The starting design was a 126-residue nanobody, modelled with its CDR2 and CDR3 loops against a bacterial (S)-ureidoglycine aminohydrolase cupin domain-containing protein. All structures and binding effects described here were predicted by computation, with no input from experiment.

Target sequence: MSIANIMVYGQKLPAVEESRPDATKIIAGDPLQRTWNYYESSDGKLYSGIWEAEPGTWRINYDEAEYCIILEGQSRLTDEHGAVLELRPGSAIFIPPGFKGTWEVVTRTRKHYVIYL

Starting nanobody: QVQLVESGGGLVQAGGSLRLSCAASGRTVSLYAMGWFRQAQGKEREFVATIIIYMASTYYTNSVKGRFTISRDDATNTVYLQMNSLKPEDTAIYYCAASEKAPIGRVSVPEAYDYWGQGTQVTVSS

The predicted pose of the binder on its target:
Amino acid sequence: MSIANIMVYGQKLPAVEESRPDATKIIAGDPLQRTWNYYESSDGKLYSGIWEAEPGTWRINYDEAEYCIILEGQSRLTDEHGAVLELRPGSAIFIPPGFKGTWEVVTRTRKHYVIYL
Amino acid sequence: QVQLVESGGGLVQAGGSLRLSCAASGRTVSLYAMGWFRQAQGKEREFVATIIIYMASTYYTNSVKGRFTISRDDATNTVYLQMNSLKPEDTAIYYCAASEKAPIGRVSVPEAYDYWGQGTQVTVSS
């Protein structure tokens, strides 16, 4: 294992995958998502990469844990009780398993993520 | 062991629609993805669509974008493929597939899926 094996996000981009939330979960907009997944652990439980989304709002129900840091754009998380967390460049958050609510992309948002299943 | 059961295949004229269903049953480990592959006569199995279940992210091969929609009913653990504007080129056996892992970055790779159904025939006549 050497420095050459260390992944530098933004360099040597992996293949992009495009996606959208399940149409039955979309509340507003057409939130096209792009994912550049750099790492998958051998047991298939740990994932890390770059995610980007266009404006829209959809329901989320996380069974996984996620750390992310917002690099560009503005988004909002809203919980089942209506409480809102604003996300802006520099926002670093950990979303524990079991979070239910909505993700709103206000302006095209880019984040680095680490997801554990 | 997980059992996948497809339904909804059949014969349809070009321009028509079909809706495929895939129900997962049996003693379950957590499934993180369910999707559809298809195999036309004399061709290799190809990716159609997948949903990563808890993230509810949907993915499609280019030739079906805008015509096919994958969705999931959380209450029944059933995944659907709504196929509209069908073409003769869509004729194939459609297989349901599922994974105990979230195949992020590898959704189109058959080896990323742990369980497979027996398939359902879709025939589109011109």

Residues are numbered sequentially along each chain rather than by an antibody scheme, and they belong to the nanobody unless assigned to the target. In CDR2, A56 and T58 made backbone hydrogen bonds with target D22 and R20, while Y59 lay along target E17, E18 and S19. In CDR3, the backbone of G105, R106 and V107 bonded to target E17, R106 paired with target E40, and A102 and I104 met target Y47. Y32 in CDR1 rested on target L117, and framework residues K65 and D74 formed salt bridges with target E18 and K25.

Round 1 introduced G105I, and predicted binding was far weaker. The glycine had hydrogen-bonded to target E17 through its backbone, but the variant could not be placed reliably on the target. Glycine needs little room and adopts backbone angles that other residues resist, and either property may have mattered here.

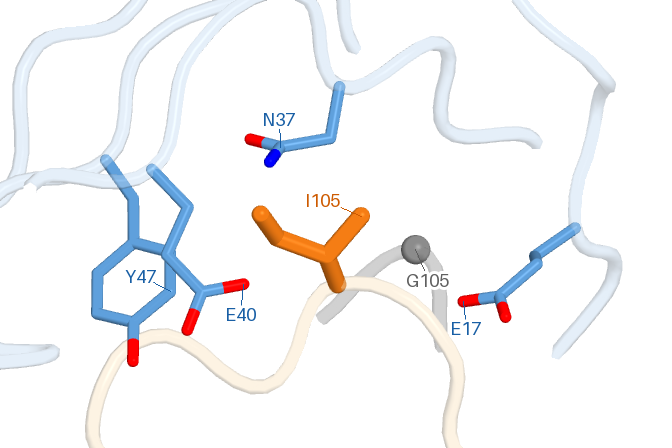
G105I is overlaid on the earlier pose near target E17, N37, E40 and Y47, with the old side chain gray, the new one orange and target residues blue. Each close-up shows one of several predicted models, with close polar atoms joined by dashes; a bond that most other predictions lack is treated as absent in the text.

Round 2 combined I51M, A56K and T58K, which made predicted binding much weaker. All three CDR2 positions had contacted target D22, and T58 had also bonded to the backbone of target R20. No dependable binding arrangement emerged. Lysines might seem suited to a nearby aspartate, but longer side chains could have disturbed the close backbone pairing; no single change could be blamed.

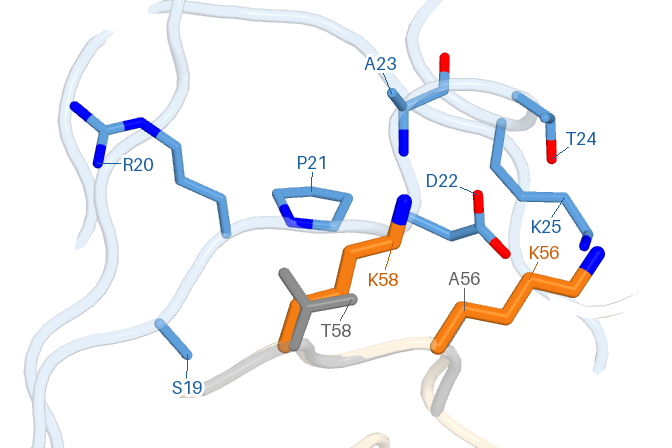
T58K and A56K are overlaid on the earlier pose beside target S19 through K25.

With G105L in round 3, predicted binding was again far weaker. The model gave no trustworthy pose in which to look for the bond to target E17. Leucine branches farther from the backbone than isoleucine, so the shared result suggested that bulk or the loss of glycine's flexibility mattered more than the position of the branch.

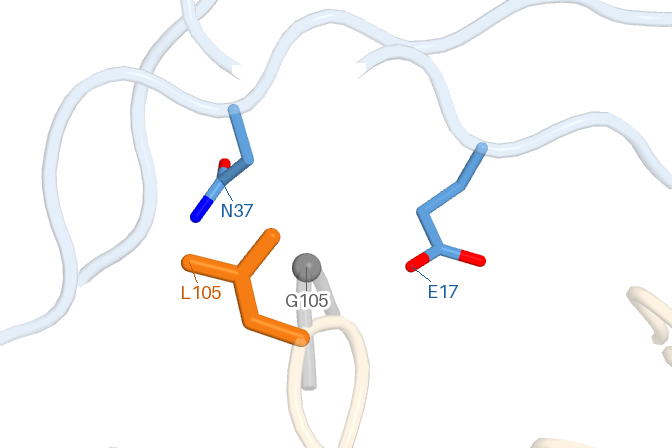
G105L is shown with target E17 and N37.

Round 4 tested A102L, and predicted binding became stronger. The alanine had offered only a backbone hydrogen bond to target Y47. Leucine kept that bond and added packing against target Y47 and L117, probably covering hydrophobic surface that a methyl group could not reach. Y32 also gained a hydrogen bond to target D63. This variant became the best design so far.

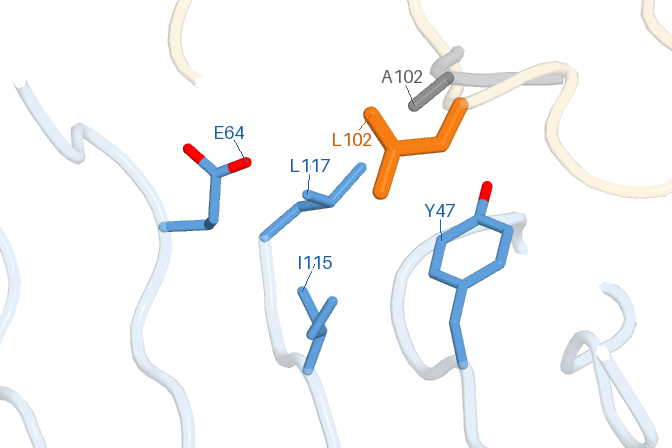
A102L is shown among target Y47, E64, I115 and L117.

Y59N and I104D, made together in round 5, left predicted binding much weaker. Y59 had covered target E17 through S19, and I104 had packed against target N37 and Y47. The variant's placement was too uncertain to assign new contacts. Both changes shrank a packing surface, and aspartate added negative charge near an acidic part of the target, so either could have been responsible.

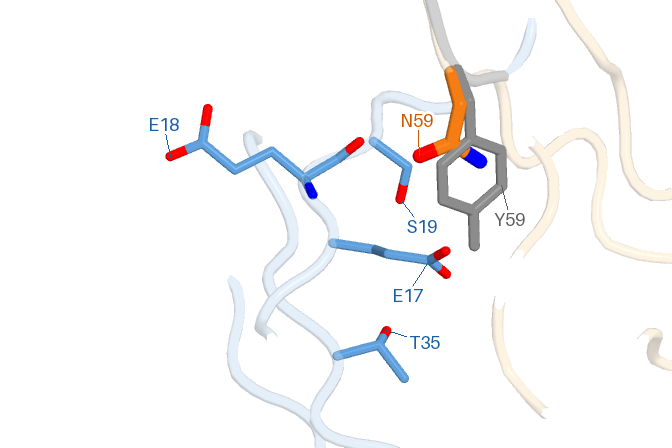
Y59N is overlaid on the earlier pose near target E17, E18, S19 and T35.

In round 6, Y32F and R106K gave weaker predicted binding. Phenylalanine still rested on target L117 but, lacking a hydroxyl, lost the bond to target D63. K106 retained both the backbone bond to target E17 and the salt bridge with target E40. Elsewhere, Y54 reached target Y62 and S57 bonded to target Q33. The lost hydroxyl was a plausible cause, although a cost from the lysine could not be excluded.

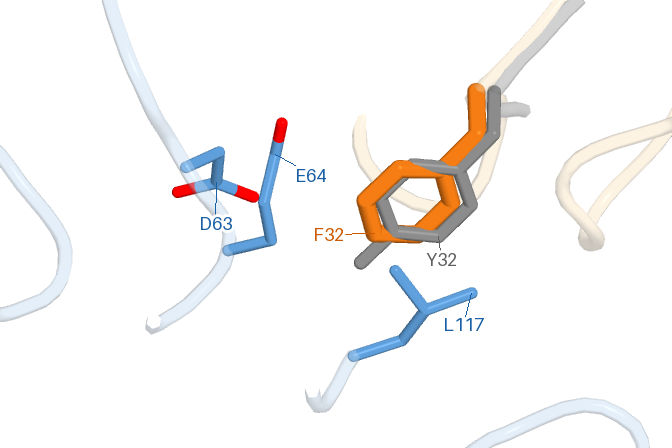
Y32F is shown with target D63, E64 and L117.

Round 7 brought in S57G, Y59E and P103A, and predicted binding was far weaker. S57 had only grazed target S19 through P21 and Q33, and P103 had scarcely reached target E17, whereas Y59 had packed along target E17 through S19. No reliable complex was obtained. A glutamate beside two target glutamates would be expected to repel them, though the other changes may also have loosened the loops.

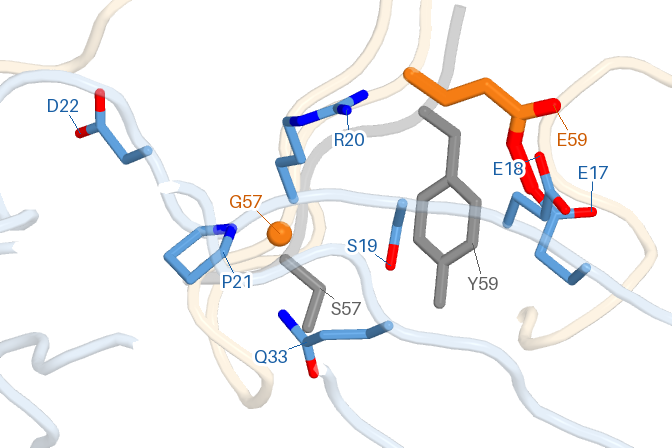
Y59E and S57G are shown with target E17 through D22 and Q33.

A56S, in round 8, left predicted binding essentially unchanged. Serine preserved the backbone hydrogen bond with target D22 but lacked the packing that alanine had by then made against target K25. That contact apparently mattered little, and the A102L variant remained the best design so far.

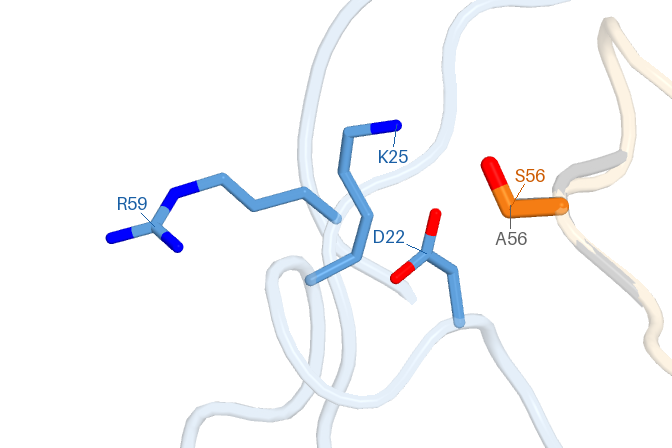
A56S is shown near target D22, K25 and R59.

Round 9 joined Y32F, Y54S and M55P, with much weaker predicted binding as the result. Y32 had contacted target D63 and L117, Y54 had rested on target D63, and M55 on target E64 and I115. The variant found no convincing position on the target. It had lost a hydroxyl and two large side chains, and proline could have reshaped CDR2, but these effects were not separable.

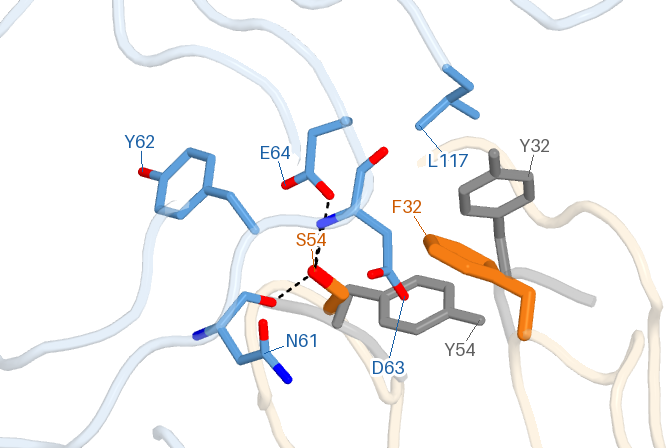
Y54S and Y32F are shown with target N61 through E64 and L117.

For Y32R with I104L in round 10, predicted binding was stronger. Arginine replaced the tyrosine's hydrogen bond with salt bridges to target D63 and E64, while still packing on target L117. L104 met target N37 and Y47, as isoleucine had. A positive charge suited this acidic loop, but a better fit of leucine could also have contributed. Both changes were carried forward.

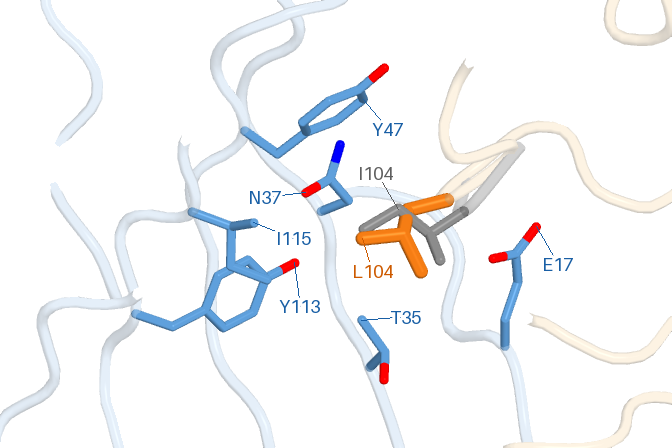
I104L is shown among target E17, T35, N37, Y47, Y113 and I115.

Predicted binding was weaker after T58S in round 11. Serine kept both hydrogen bonds to the backbone of target R20 but no longer packed against target D22. The two residues differ by one methyl group, which suggested that threonine was useful for its shape as well as its hydroxyl.

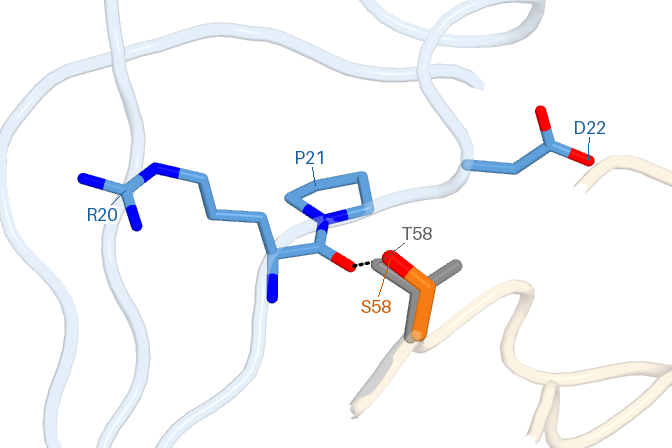
T58S is shown beside target R20, P21 and D22.

Round 12 tried A56M, which also yielded weaker predicted binding. The backbone bond with target D22 survived, and methionine added packing against target K25 and N61, so the contacts alone did not explain the loss. Since serine had been tolerated, a long, flexible, nonpolar side chain may have fitted these polar surroundings poorly.

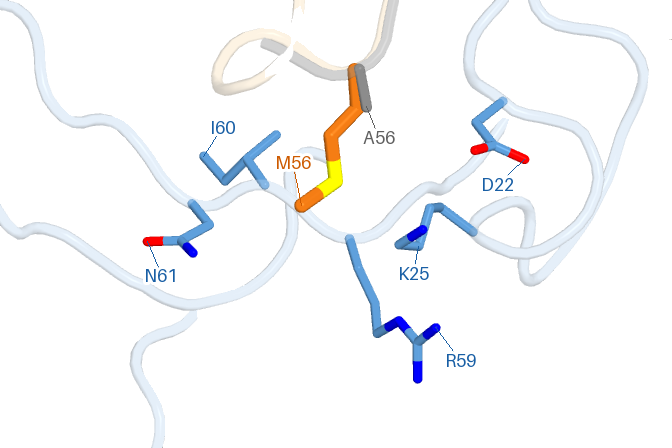
A56M is shown near target D22, K25, R59, I60 and N61.

P103V made predicted binding stronger in round 13. Proline had only brushed target E17, and valine only brushed target E17 and Y47, leaving no clear contact to account for the gain. Releasing the proline's backbone constraint may have helped the neighbouring leucines settle. The change was kept.

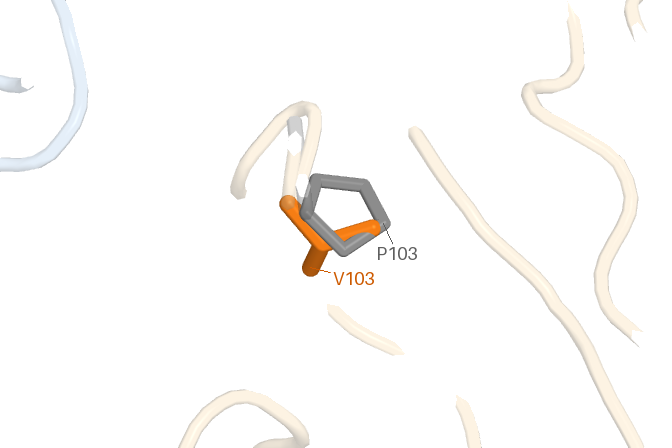
P103V is shown with no target residue close enough to be drawn.

Round 14 combined I52T, A56S and K101R, and predicted binding was stronger. Position 52 had no consistent target contact before or after, and position 56 kept its backbone bond with target D22. Lysine at 101 had merely packed on target G44, whereas arginine added a salt bridge with target E40 and a hydrogen bond to the backbone of target S42. Its broad guanidinium group was the likeliest source of the gain, especially as A56S had earlier been neutral, but it was not tested alone. All three changes entered the best design so far.

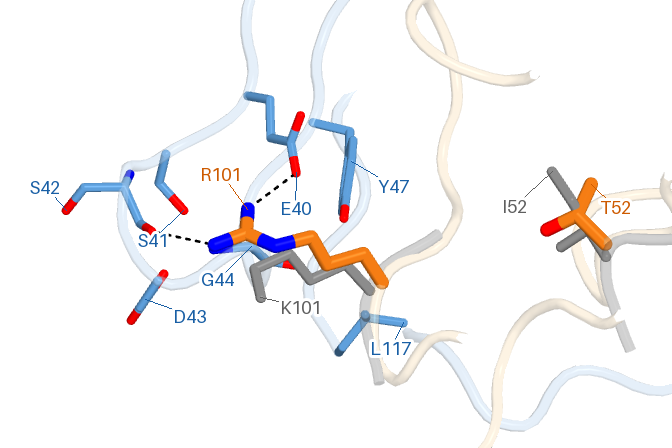
K101R and I52T are shown with target E40 through G44, Y47 and L117.

Round 15 made Y54L, and predicted binding was far weaker. By this stage the tyrosine packed against target Y62, E66 and I115 and hydrogen-bonded to target E66 and K111. Leucine packed on target E64 and I115 but could make neither bond. M55 also lost contact with target W51, and L102 with target I115, while S56 gained a bond to target K25. The site appeared to need both the ring's reach and its polar tip.

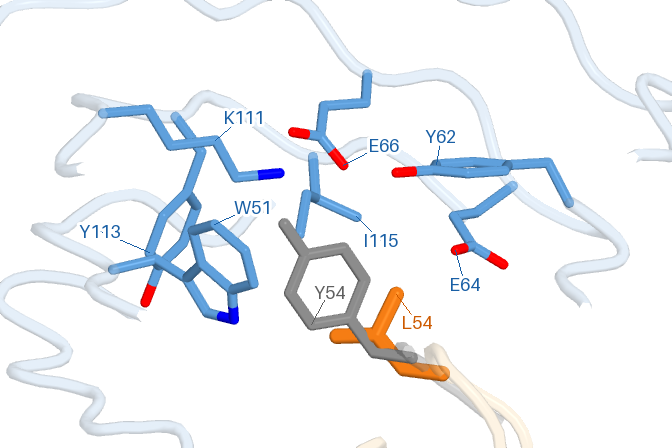
Y54L is shown among target W51, Y62, E64, E66, K111, Y113 and I115.

With I51L in round 16, predicted binding stayed about the same. Both isomers packed against target D22, which suggested little preference between their shapes, and isoleucine was retained.

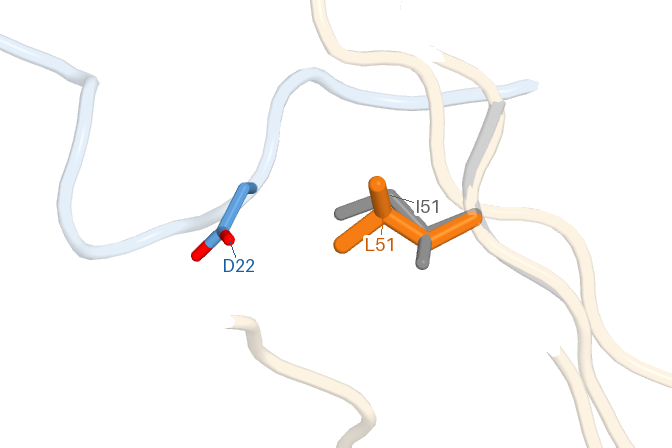
I51L is shown beside target D22.

The best design overall came from round 14 and carried Y32R, I52T, A56S, K101R, A102L, P103V and I104L. Its predicted binding was far stronger than that of the start, and its interface was modelled with confidence. In this model, M55 lay against target W51, W58 and W103. R32 still rested on target L117, but its earlier salt bridges were absent, so their importance remained uncertain.

Final nanobody: QVQLVESGGGLVQAGGSLRLSCAASGRTVSLRAMGWFRQAQGKEREFVATITIYMSSTYYTNSVKGRFTISRDDATNTVYLQMNSLKPEDTAIYYCAASERLVLGRVSVPEAYDYWGQGTQVTVSS

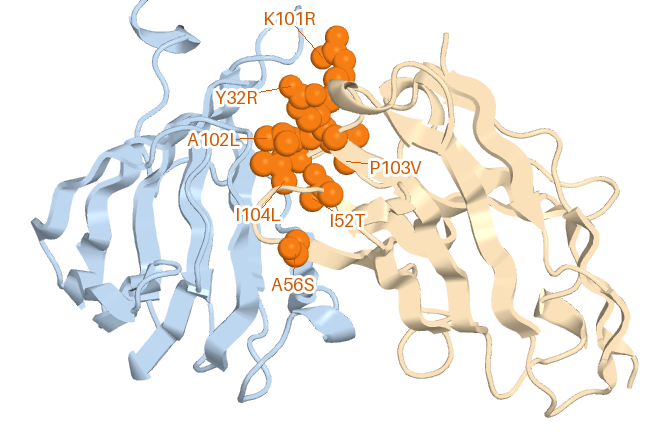
The whole final complex is shown with the target pale blue, the nanobody pale orange and side chains that differ from the start as orange spheres.

Taken together, the predictions favored a binder that preserved backbone bonds to target E17, R20 and D22, with glycine at 105, a small residue at 56 and threonine at 58. They favored leucine at 102 against target Y47, I115 and L117, with an aliphatic residue at 104 and valine over proline between them. Tyrosine at 54 suited the partly polar site around target E66 and K111. On less direct evidence, they also favored retaining Y59 and M55, with arginines at 101 and 106 near target E40 and at 32 near the target's D63 loop. The changes to avoid were bulky residues at 105 or 56, trimming of Y54 or T58 and, judging only from combined changes, acidic residues at 59 or 104.